# Fitting an antibody to a DUF3139 domain-containing protein

One aspartate on a loop of the target meets both chains of the starting antibody. The target is a DUF3139 domain-containing protein from the Bacillus cereus group, possibly a single domain of it. All structures and binding outcomes here are computational estimates, and none has been measured.

Target sequence: MDRDSWIKGTLITICVMLGSVSCYFIYSKGRSADAAIIESYKQEAKIKENNQVEQYKLVADKLQTQVDKVIIEDIEDYKKVISDKGMYKLTLLYDDTGRLKDIDTIEKIN

Starting antibody Fv: VH: QVQLVQSGAEVKKPGASVKVSCKASGYTYSSSIVNWVRQAPGQGLEWMGEIIFGSGTTYYDEKFQGRVTMTRDTSISTAYMELSRLRSDDTAVYYCARLFGFFGGNRLYWGQGTTVTVSS VL: DIQMTQSPSFLSASVGDRVTITCRASQSIYIYLAWYQQKPEKAPKRLIYKASTLQSGVPSRFSGSGSGTEFTLTISSLQPEDFATYYCQQGYSNPKTFGQGTKLEIK

Predicted structure:
């Protein structure tokens, strides 16, 4: 499976799930919901979508390889990296808005 | 518990430079977002810029662009802020504030502050 | 750059009073606003982040609300240790600007 197809599929799935839940919740609460709260849900989804792309760029740069040679799998507390440079356990640094800023830890797995 | 210790107070002449250090201890993280904030006597807080401790990536407030340089030494968990061509209105207390990783919950720690006095 | 404006600049109140401080952003920052307390000769202390999330260890008499461009910090029953200067800060985009501050004094 092509990495670009996997990333695209993952991003679409996240957006659909988040969007559907957010819309239902807001509708059931009626018009008393703050319009800026709705925009905040949209902003969080956009940030998470950008993070999915950015994590590949950060990992590829750190491992001195190409983005298309990296696969990142989500495990509950960390991420597993599979690459042409080996396999790694990955954690990421986020700011208070949830934007990805850096690699926190990256450790090779034998 | 994480502690941030800053370098000691400085007295400088106009036109000189100052370099303030901020060392973290008692933590296990490899990266953080280091903010530099200053406060002139009797004034409010002023954000100067940030450096991502792991990558070294910086963003400076336009007000300080060209005079400020933020660096770090990852081997000793220390971040630096250097301000050049000092003016009397640069007299302030300079704080570092470090935001540590989302994994353990976002935690913000402050250094004790470094007083920089610029006078002729 | 996003300008942050606090109101009022000074506030005089008595122990037990309900106190409200407002902060207005020049453009939407969604919910990405923090509130800080600073006492003389001390580093600031973060009370609230993401508009309404109380920092661990901060008394429940402190609360925050708002989204978009208008935000409030409320102290429901003022205590003697609450006399300090309060700052808002937007964390949405760089530069992460502060409000000018609100000095809360004992009446």
């Amino acid at each position: 499976m092509d990495r670009d197809s996997w990333i695209k599929g993952t991003l679409i799935t996240i957006c659909v799930m988040l969007g559907s839940v957010s819309c239902y919740f807001i509708y059931s609460k009626g018009r008393s919901a703050d319009a800026a709260i709705i925009e905040s849900y949209k902003q969080e989804a956009k940030i998470k979508e950008n993070n999915q792309v950015e994590q590949y760029k950060l990992v590829a740069d750190k491992l001195q390889t190409q983005v298309d040679k990296v696969i990142i799998e989500d495990i509950e507390d960390y991420k597993k990296v599979i690459s042409d440079k080996g396999m790694y356990k990955l954690t990421l640094l986020y700011d208070d808005t949830g934007r990805l800023k850096d690699i926190d830890t990256i450790e090779k797995i034998n | 518990q994480v502690q941030l210790v800053q370098s000691g107070a400085e007295v400088k002449k106009p036109g000189a430079s100052v370099k303030v250090s901020c060392k973290a201890s008692g933590y296990t993280y490899s990266s953080s977002i280091v903010n530099w904030v200053r406060q002139a006597p009797g004034q409010g807080l002023e954000w100067m810029g940030e450096i991502i401790f792991g990558s070294g990536t910086t963003y400076y407030d336009e007000k300080f662009q060209g005079r400020v340089t933020m660096t770090r030494d990852t081997s000793i968990s220390t971040a630096y802020m250097e301000l050049s061509r000092l003016r009397s209105d640069d007299t302030a207390v300079y704080y570092c504030a470090r935001l540590f990783g989302f994994f353990g919950g976002n935690r913000l720690y402050w250094g004790q502050g470094t007083t920089v006095t610029v006078s002729s | 750059d996003i300008q942050m404006t606090q109101s009022p600049s000074f506030l005089s109140a008595s122990v037990g009073d309900r106190v409200t401080i407002t902060c207005r952003a020049s453009q939407s920052i969604y919910i990405y606003l923090a509130w800080y307390q600073q006492k003389p000769e001390k580093a600031p202390k973060r009370l609230i982040y993401k508009a309404s999330t109380l920092q661990s260890g901060v008394p429940s008499r402190f609360s925050g609300s708002g989204s978009g461009t208008e935000f409030t910090l409320t102290i429901s029953s003022l205590q003697p240790e609450d006399f300090a200067t309060y700052y808002c800060q937007q964390g949405y985009s760089n530069p992460k600007t502060f409000g000018q501050g609100t000095k809360l004094e004992i009446k």

H: and L: mark the antibody's heavy and light chains, and target residues have no prefix. Numbering is sequential along each chain. The aspartate, Asp96, begins with a salt bridge to L:Arg46 and a hydrogen bond to H:Asn106. Each variant is built from and compared with the working design, the best so far.

## Variant 1

Q: H:Glu50 grazes Lys101, H:Phe103 rests against Asp77, and H:Asn106 hydrogen-bonds to Asp96. What does H:Glu50→Gln + H:Phe103→Asn + H:Asn106→Arg do?

A: The predicted effect is strongly negative, and no reliable binding arrangement emerges. Arginine complements aspartate in charge but may be too long here, although any of the three replacements could be responsible.

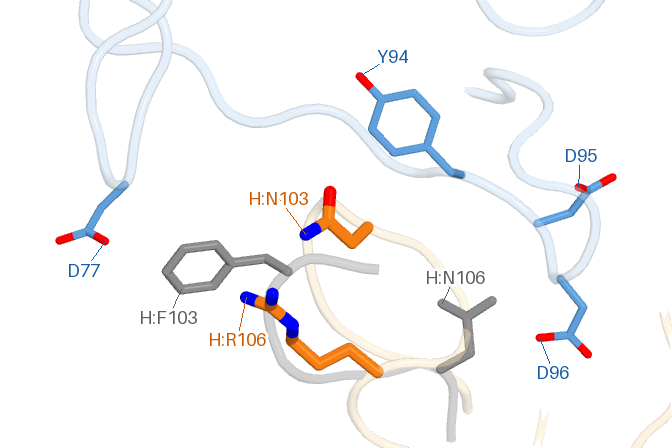
H:Asn106→Arg and H:Phe103→Asn, with old side chains gray, new ones orange, and target residues including Asp77 and Asp96 blue. Each close-up shows one of several predicted models, with close polar atoms joined by dashes; only those that persist from model to model count as bonds in the text.

## Variant 2

Q: H:Ser30 brushes Asp104 and Thr105, H:Ser31 hydrogen-bonds to Asp102, and L:Tyr32 lies against Thr97. How does H:Ser30→Thr + H:Ser31→His + L:Tyr32→Asn fare?

A: It has a large negative predicted effect, leaving the pose uncertain. Losing either the serine's hydrogen bond or the tyrosine's packing could account for this.

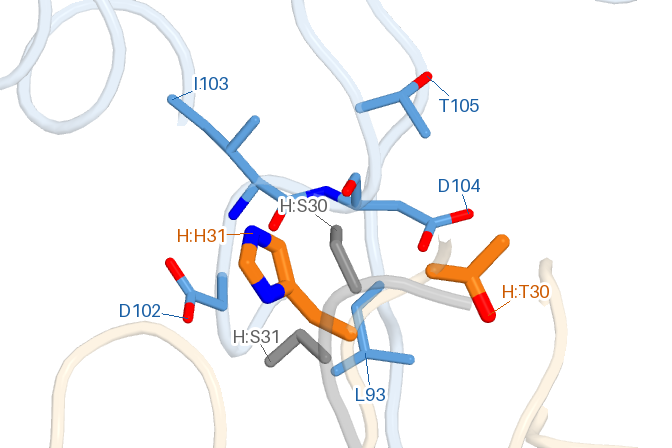
H:Ser31→His and H:Ser30→Thr beside Asp102, Asp104 and Thr105.

## Variant 3

Q: H:Leu99 contacts Asp95, L:Tyr30 covers helix residues Glu39, Ser40 and Gln43, and L:Tyr32 meets Thr97. What follows from H:Leu99→Asn + L:Tyr30→Lys + L:Tyr32→Glu?

A: The prediction is sharply negative, with no dependable complex. Flexible charged side chains may be poor substitutes for broad aromatic rings.

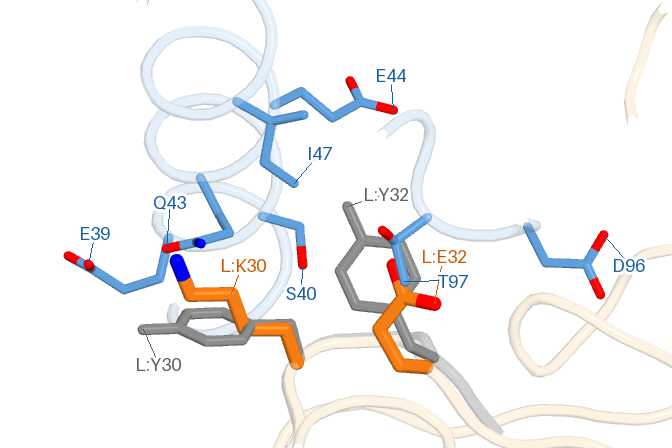
L:Tyr30→Lys and L:Tyr32→Glu, overlaid on the working design's pose near Glu39, Gln43 and Thr97.

## Variant 4

Q: H:Gly54 only skims Asp102, as L:Gly91 does Thr97. What happens with H:Gly54→Asn + L:Gly91→Leu?

A: The computed effect is strongly negative, and the antibody's placement is unresolved. The glycines' faint contacts do not explain the loss.

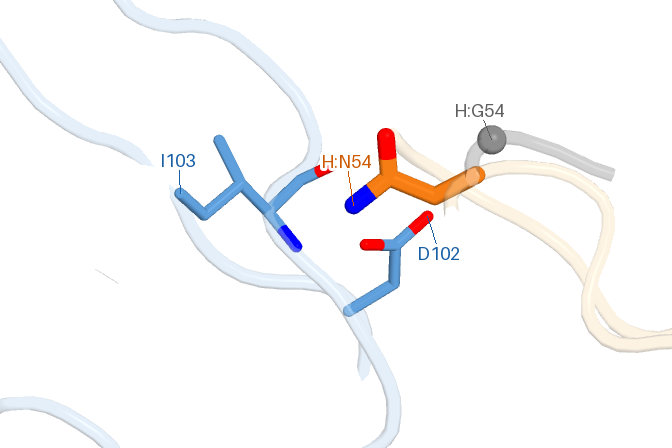
H:Gly54→Asn, superimposed on the working design's pose by Asp102 and Ile103.

## Variant 5

Q: H:Ser30 scarcely reaches Asp104 and Thr105 on a target strand. What does H:Ser30→His do alone?

A: The predicted effect is positive, and this becomes the working design. Histidine packs against both residues and hydrogen-bonds to Asp104, probably because its polar ring spans a gap that serine cannot. Elsewhere, H:Asn106 gains a bond to the Tyr94 backbone, while H:Phe103 loses its packing against Asp77.

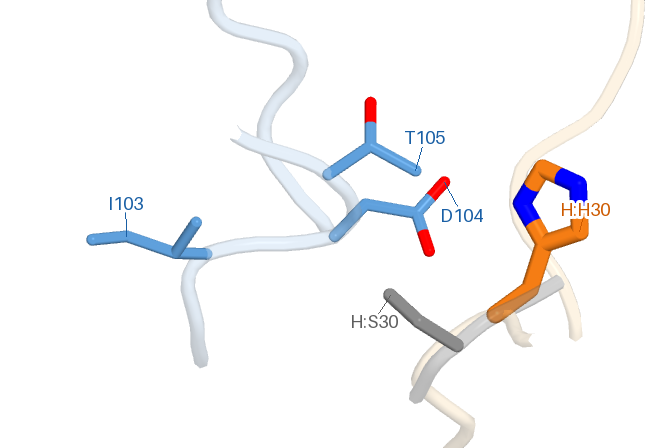
H:Ser30→His beside Ile103, Asp104 and Thr105.

## Variant 6

Q: L:Tyr30 lies against Glu39 and Gln43, L:Tyr32 contacts Thr97, and L:Gly91 brushes Thr97 and Arg99. How does L:Tyr30→Lys + L:Tyr32→Arg + L:Gly91→His compare?

A: Its modelled effect is heavily negative, without a trustworthy pose. As in variant 3, both tyrosines give way to charged residues, suggesting that their rings matter more than matching the helix's acidic side chains.

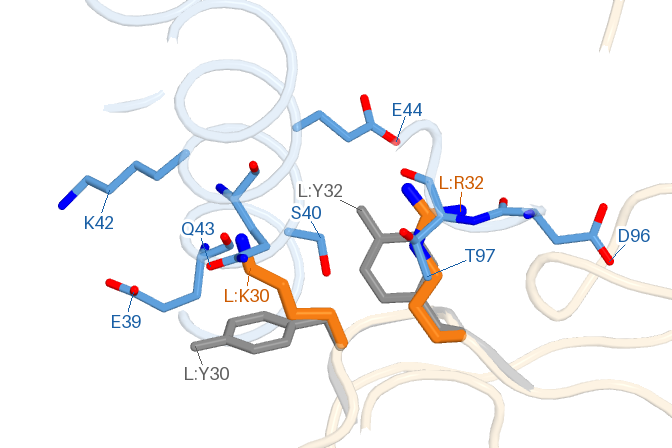
L:Tyr32→Arg and L:Tyr30→Lys, overlaid on the working design's pose near Glu39, Gln43 and Thr97.

## Variant 7

Q: H:Ser31 hydrogen-bonds to Asp102 and, through its backbone, Asp104. H:Asn106 bonds to the Tyr94 backbone, and L:Ile31 grazes Ser40. What comes of H:Ser31→Arg + H:Asn106→Arg + L:Ile31→Arg?

A: A large negative effect is predicted, and the new contacts are uncertain. Although the surface is acidic, bulky arginines probably cannot reproduce the close hydrogen bonds of serine and asparagine.

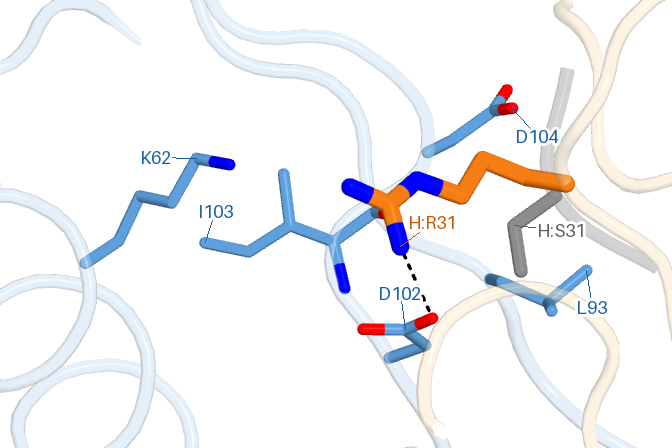
H:Ser31→Arg with Leu93, Asp102 and Asp104.

## Variant 8

Q: L:Gly91 lightly touches Thr97 and Arg99. L:Tyr92 packs against Gln43 and Arg99, and its backbone bonds to Arg99. What does L:Gly91→Leu + L:Tyr92→Asn do?

A: The predicted effect is strongly negative, with no settled pose. Added bulk and lost ring packing may together disturb this loop's fit in the current design.

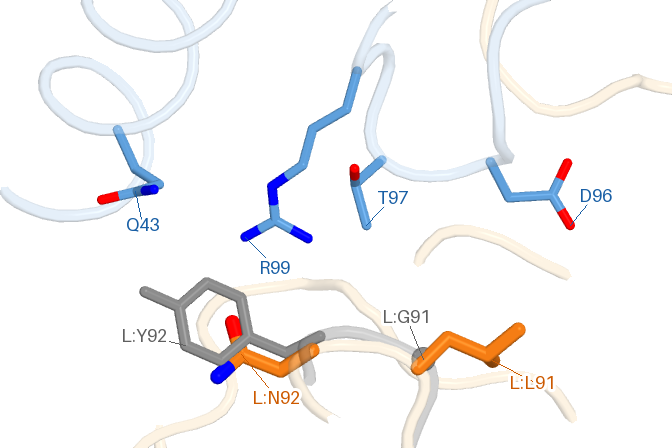
L:Tyr92→Asn and L:Gly91→Leu, placed on the working design's pose near Gln43, Thr97 and Arg99.

## Variant 9

Q: The H:Gly54 backbone now bonds to Asp102, while L:Tyr92 still meets Gln43 and Arg99. How does H:Gly54→Asn + L:Tyr92→Asn fare?

A: The predicted effect is about neutral, so the working design stays. H:Asn54 bonds to the Asp104 backbone, whereas L:Asn92 only skims Thr97 and Arg99. L:Tyr32 gains packing against Ile47 and L:Lys50 forms a salt bridge with Glu44, but H:Ser31 loses its hold on Asp102. Gains and losses appear to cancel.

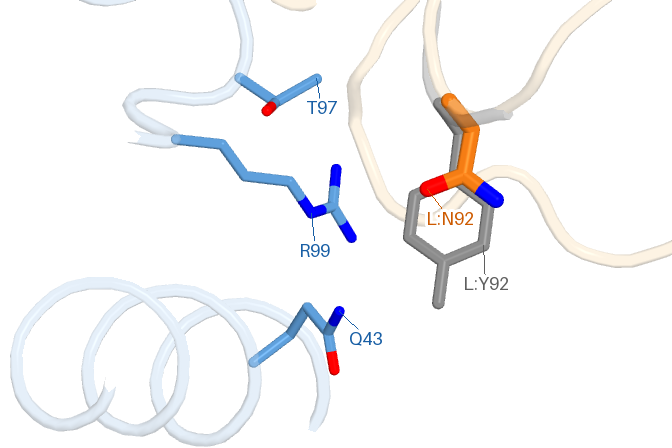
L:Tyr92→Asn beside Gln43, Thr97 and Arg99.

## Variant 10

Q: H:Ile33 sits against Asp95 and Lys101, and H:Gly101 brushes Leu93 and Asp104. What results from H:Ile33→Glu + H:Gly101→Met?

A: The computed effect is sharply negative, and no convincing complex forms. Glutamate may be repelled by Asp95, or methionine may crowd the strand.

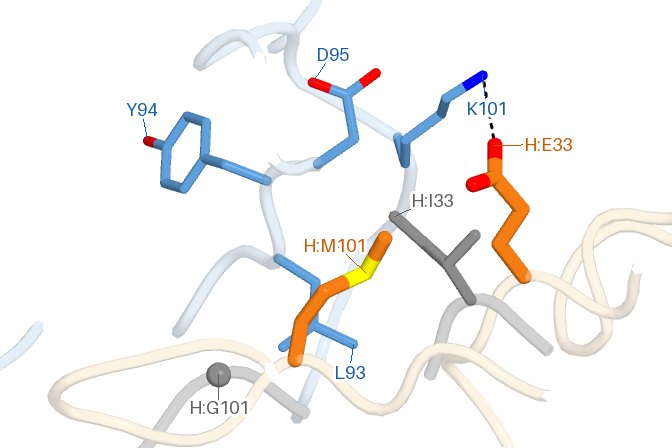
H:Ile33→Glu and H:Gly101→Met near Leu93, Asp95 and Lys101.

## Variant 11

Q: H:Leu99 packs against Asp95 and Asp96, while H:Phe103 has no consistent target partner. What does H:Leu99→Ile + H:Phe103→Lys do?

A: The prediction is positive, and both replacements join the working design. H:Lys103 lies against Asp77 and forms a salt bridge with it, while H:Ile99 only grazes Leu93 and Asp96. The charge pair is a plausible cause, though neither replacement is tested alone.

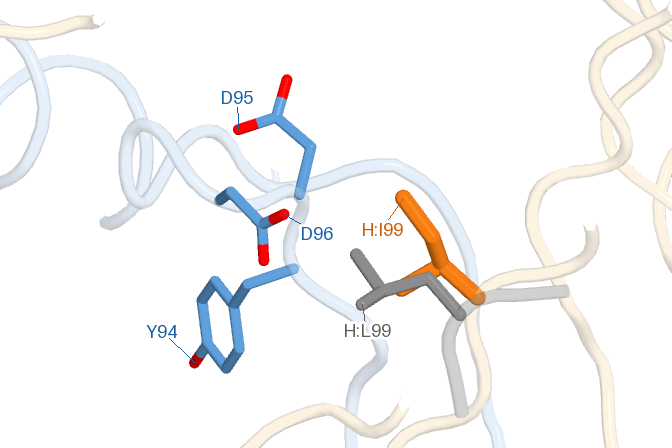
H:Leu99→Ile beside Tyr94, Asp95 and Asp96.

## Variant 12

Q: H:Gly101 skims Leu93 and Asp104, and L:Gly91 skims Thr97 and Arg99. L:Tyr92 packs and hydrogen-bonds with Gln43 and Arg99. What follows from H:Gly101→Ser + L:Gly91→Leu + L:Tyr92→Asn?

A: A positive effect is predicted, and all three are carried forward. H:Ser101 rests against Leu93 and bonds to the Tyr94 backbone. L:Leu91 brushes Asp96 and Thr97, and L:Asn92 keeps the backbone bond to Arg99. H:Asn106 gains a bond to the Asp95 backbone and L:Lys50 pairs with Glu44, while H:Gly54 loses its bond to Asp102.

The same light-chain pair fares badly in variant 8, so context evidently matters. The difference could lie in the new serine, the replacements from variant 11, or both.

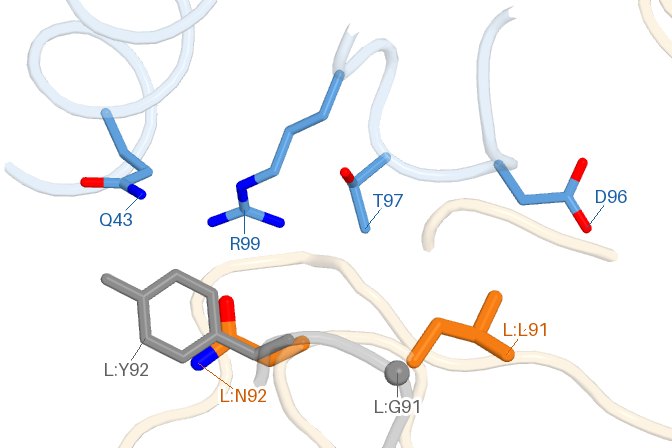
L:Tyr92→Asn and L:Gly91→Leu with Gln43, Asp96, Thr97 and Arg99.

## Variant 13

Q: H:His30 packs and hydrogen-bonds with Asp104, and the L:Asn92 backbone bonds to Arg99. How does H:His30→Ser + L:Asn92→Asp compare?

A: The modelled effect is strongly negative, and the pose becomes unreliable. Serine presumably gives up the gain of variant 5, and the added negative charge may suit this acidic site poorly despite nearby Arg99.

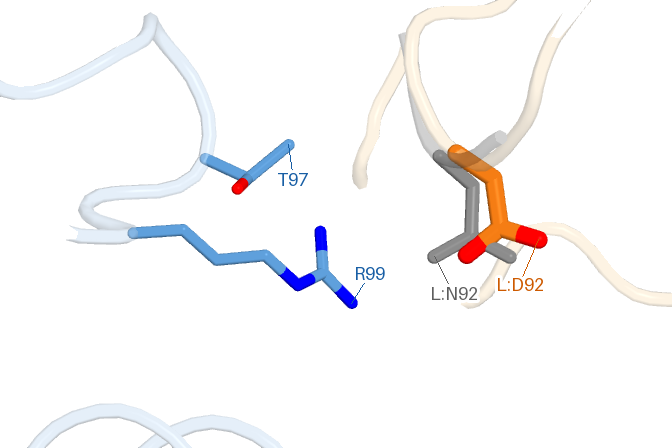
L:Asn92→Asp, overlaid on the working design's pose by Thr97 and Arg99.

## Variant 14

Q: H:Lys103 pairs with Asp77, and H:Asn106 bonds to Asp96 and the backbones of Tyr94 and Asp95. What happens with H:Lys103→Tyr + H:Asn106→Leu?

A: The predicted effect is heavily negative, with no clear placement. Tyrosine lacks the charge for a salt bridge and leucine's side chain cannot hydrogen-bond, so two anchors probably go at once.

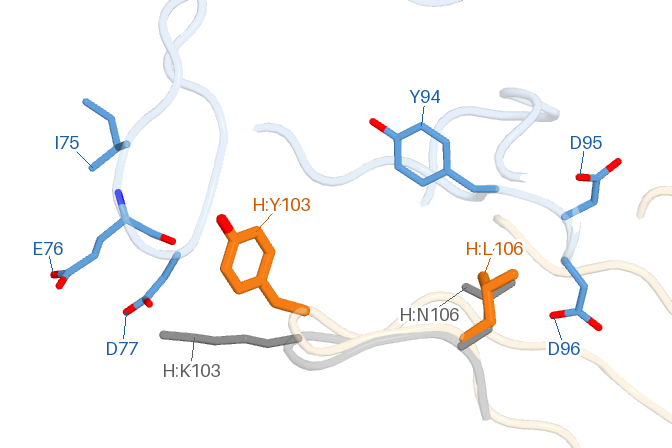
H:Lys103→Tyr and H:Asn106→Leu, superimposed on the working design's pose near Asp77, Tyr94, Asp95 and Asp96.

## Variant 15

Q: H:Ile52 rests against Asp102. H:Ile99 grazes Leu93, Tyr94 and Asp96, and L:Ile31 brushes Ser40 and Glu44. What does H:Ile52→Glu + H:Ile99→Val + L:Ile31→His do?

A: A large negative effect is computed, without a dependable pose, and the working design stands. Repulsion between the new glutamate and Asp102 is a likely contributor.

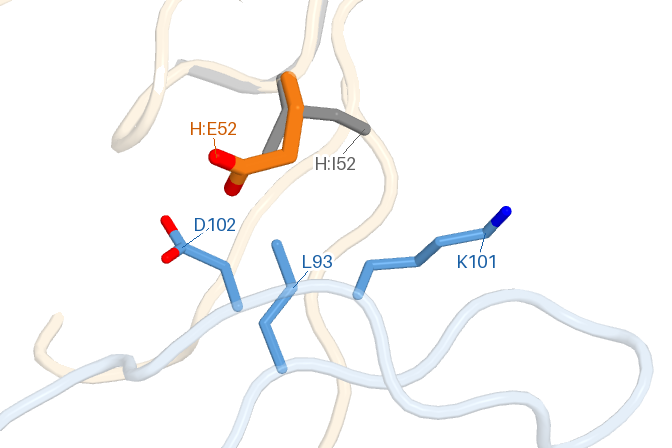
H:Ile52→Glu, placed on the working design's pose near Leu93, Lys101 and Asp102.

## What this target wants

The best design is variant 12, with a strongly positive predicted effect relative to the start. It carries H:Ser30→His + H:Leu99→Ile + H:Gly101→Ser + H:Phe103→Lys + L:Gly91→Leu + L:Tyr92→Asn.

Final sequence: VH: QVQLVQSGAEVKKPGASVKVSCKASGYTYHSSIVNWVRQAPGQGLEWMGEIIFGSGTTYYDEKFQGRVTMTRDTSISTAYMELSRLRSDDTAVYYCARIFSFKGGNRLYWGQGTTVTVSS VL: DIQMTQSPSFLSASVGDRVTITCRASQSIYIYLAWYQQKPEKAPKRLIYKASTLQSGVPSRFSGSGSGTEFTLTISSLQPEDFATYYCQQLNSNPKTFGQGTKLEIK

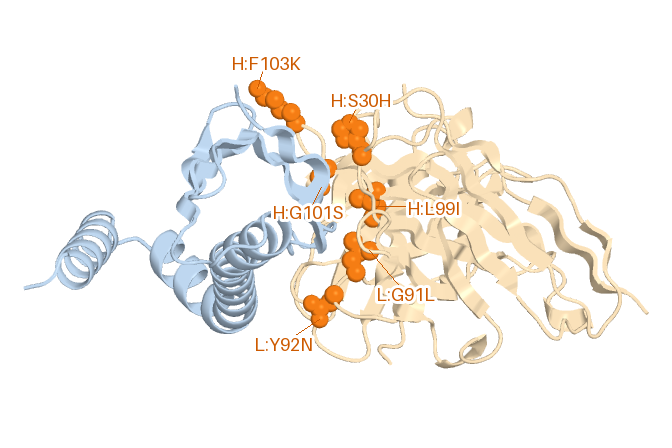
The final complex, with the target pale blue, the antibody pale orange, and side chains that differ from the start as orange spheres.

The predictions favor compact hydrogen-bonding side chains along the target's strands and aspartate-rich loop: H:His30 at Asp104, H:Ser31 at Asp102, H:Ser101 at the Tyr94 backbone, and H:Asn106 from Tyr94 to Asp96. Only the histidine's benefit is shown in isolation. They also favor well-placed positive charges, with H:Lys103 at Asp77, L:Arg46 at Asp96 and L:Lys50 at Glu44. Packing comes from hydrophobic H:Ile33 and H:Ile52 against the strands, and aromatic L:Tyr30 and L:Tyr32 against the helix.

Judging from combined replacements, the predictions disfavor acidic residues at H:33, H:52 and L:92, bulky ones at H:31, arginine or leucine at H:106, and loss of those two tyrosines.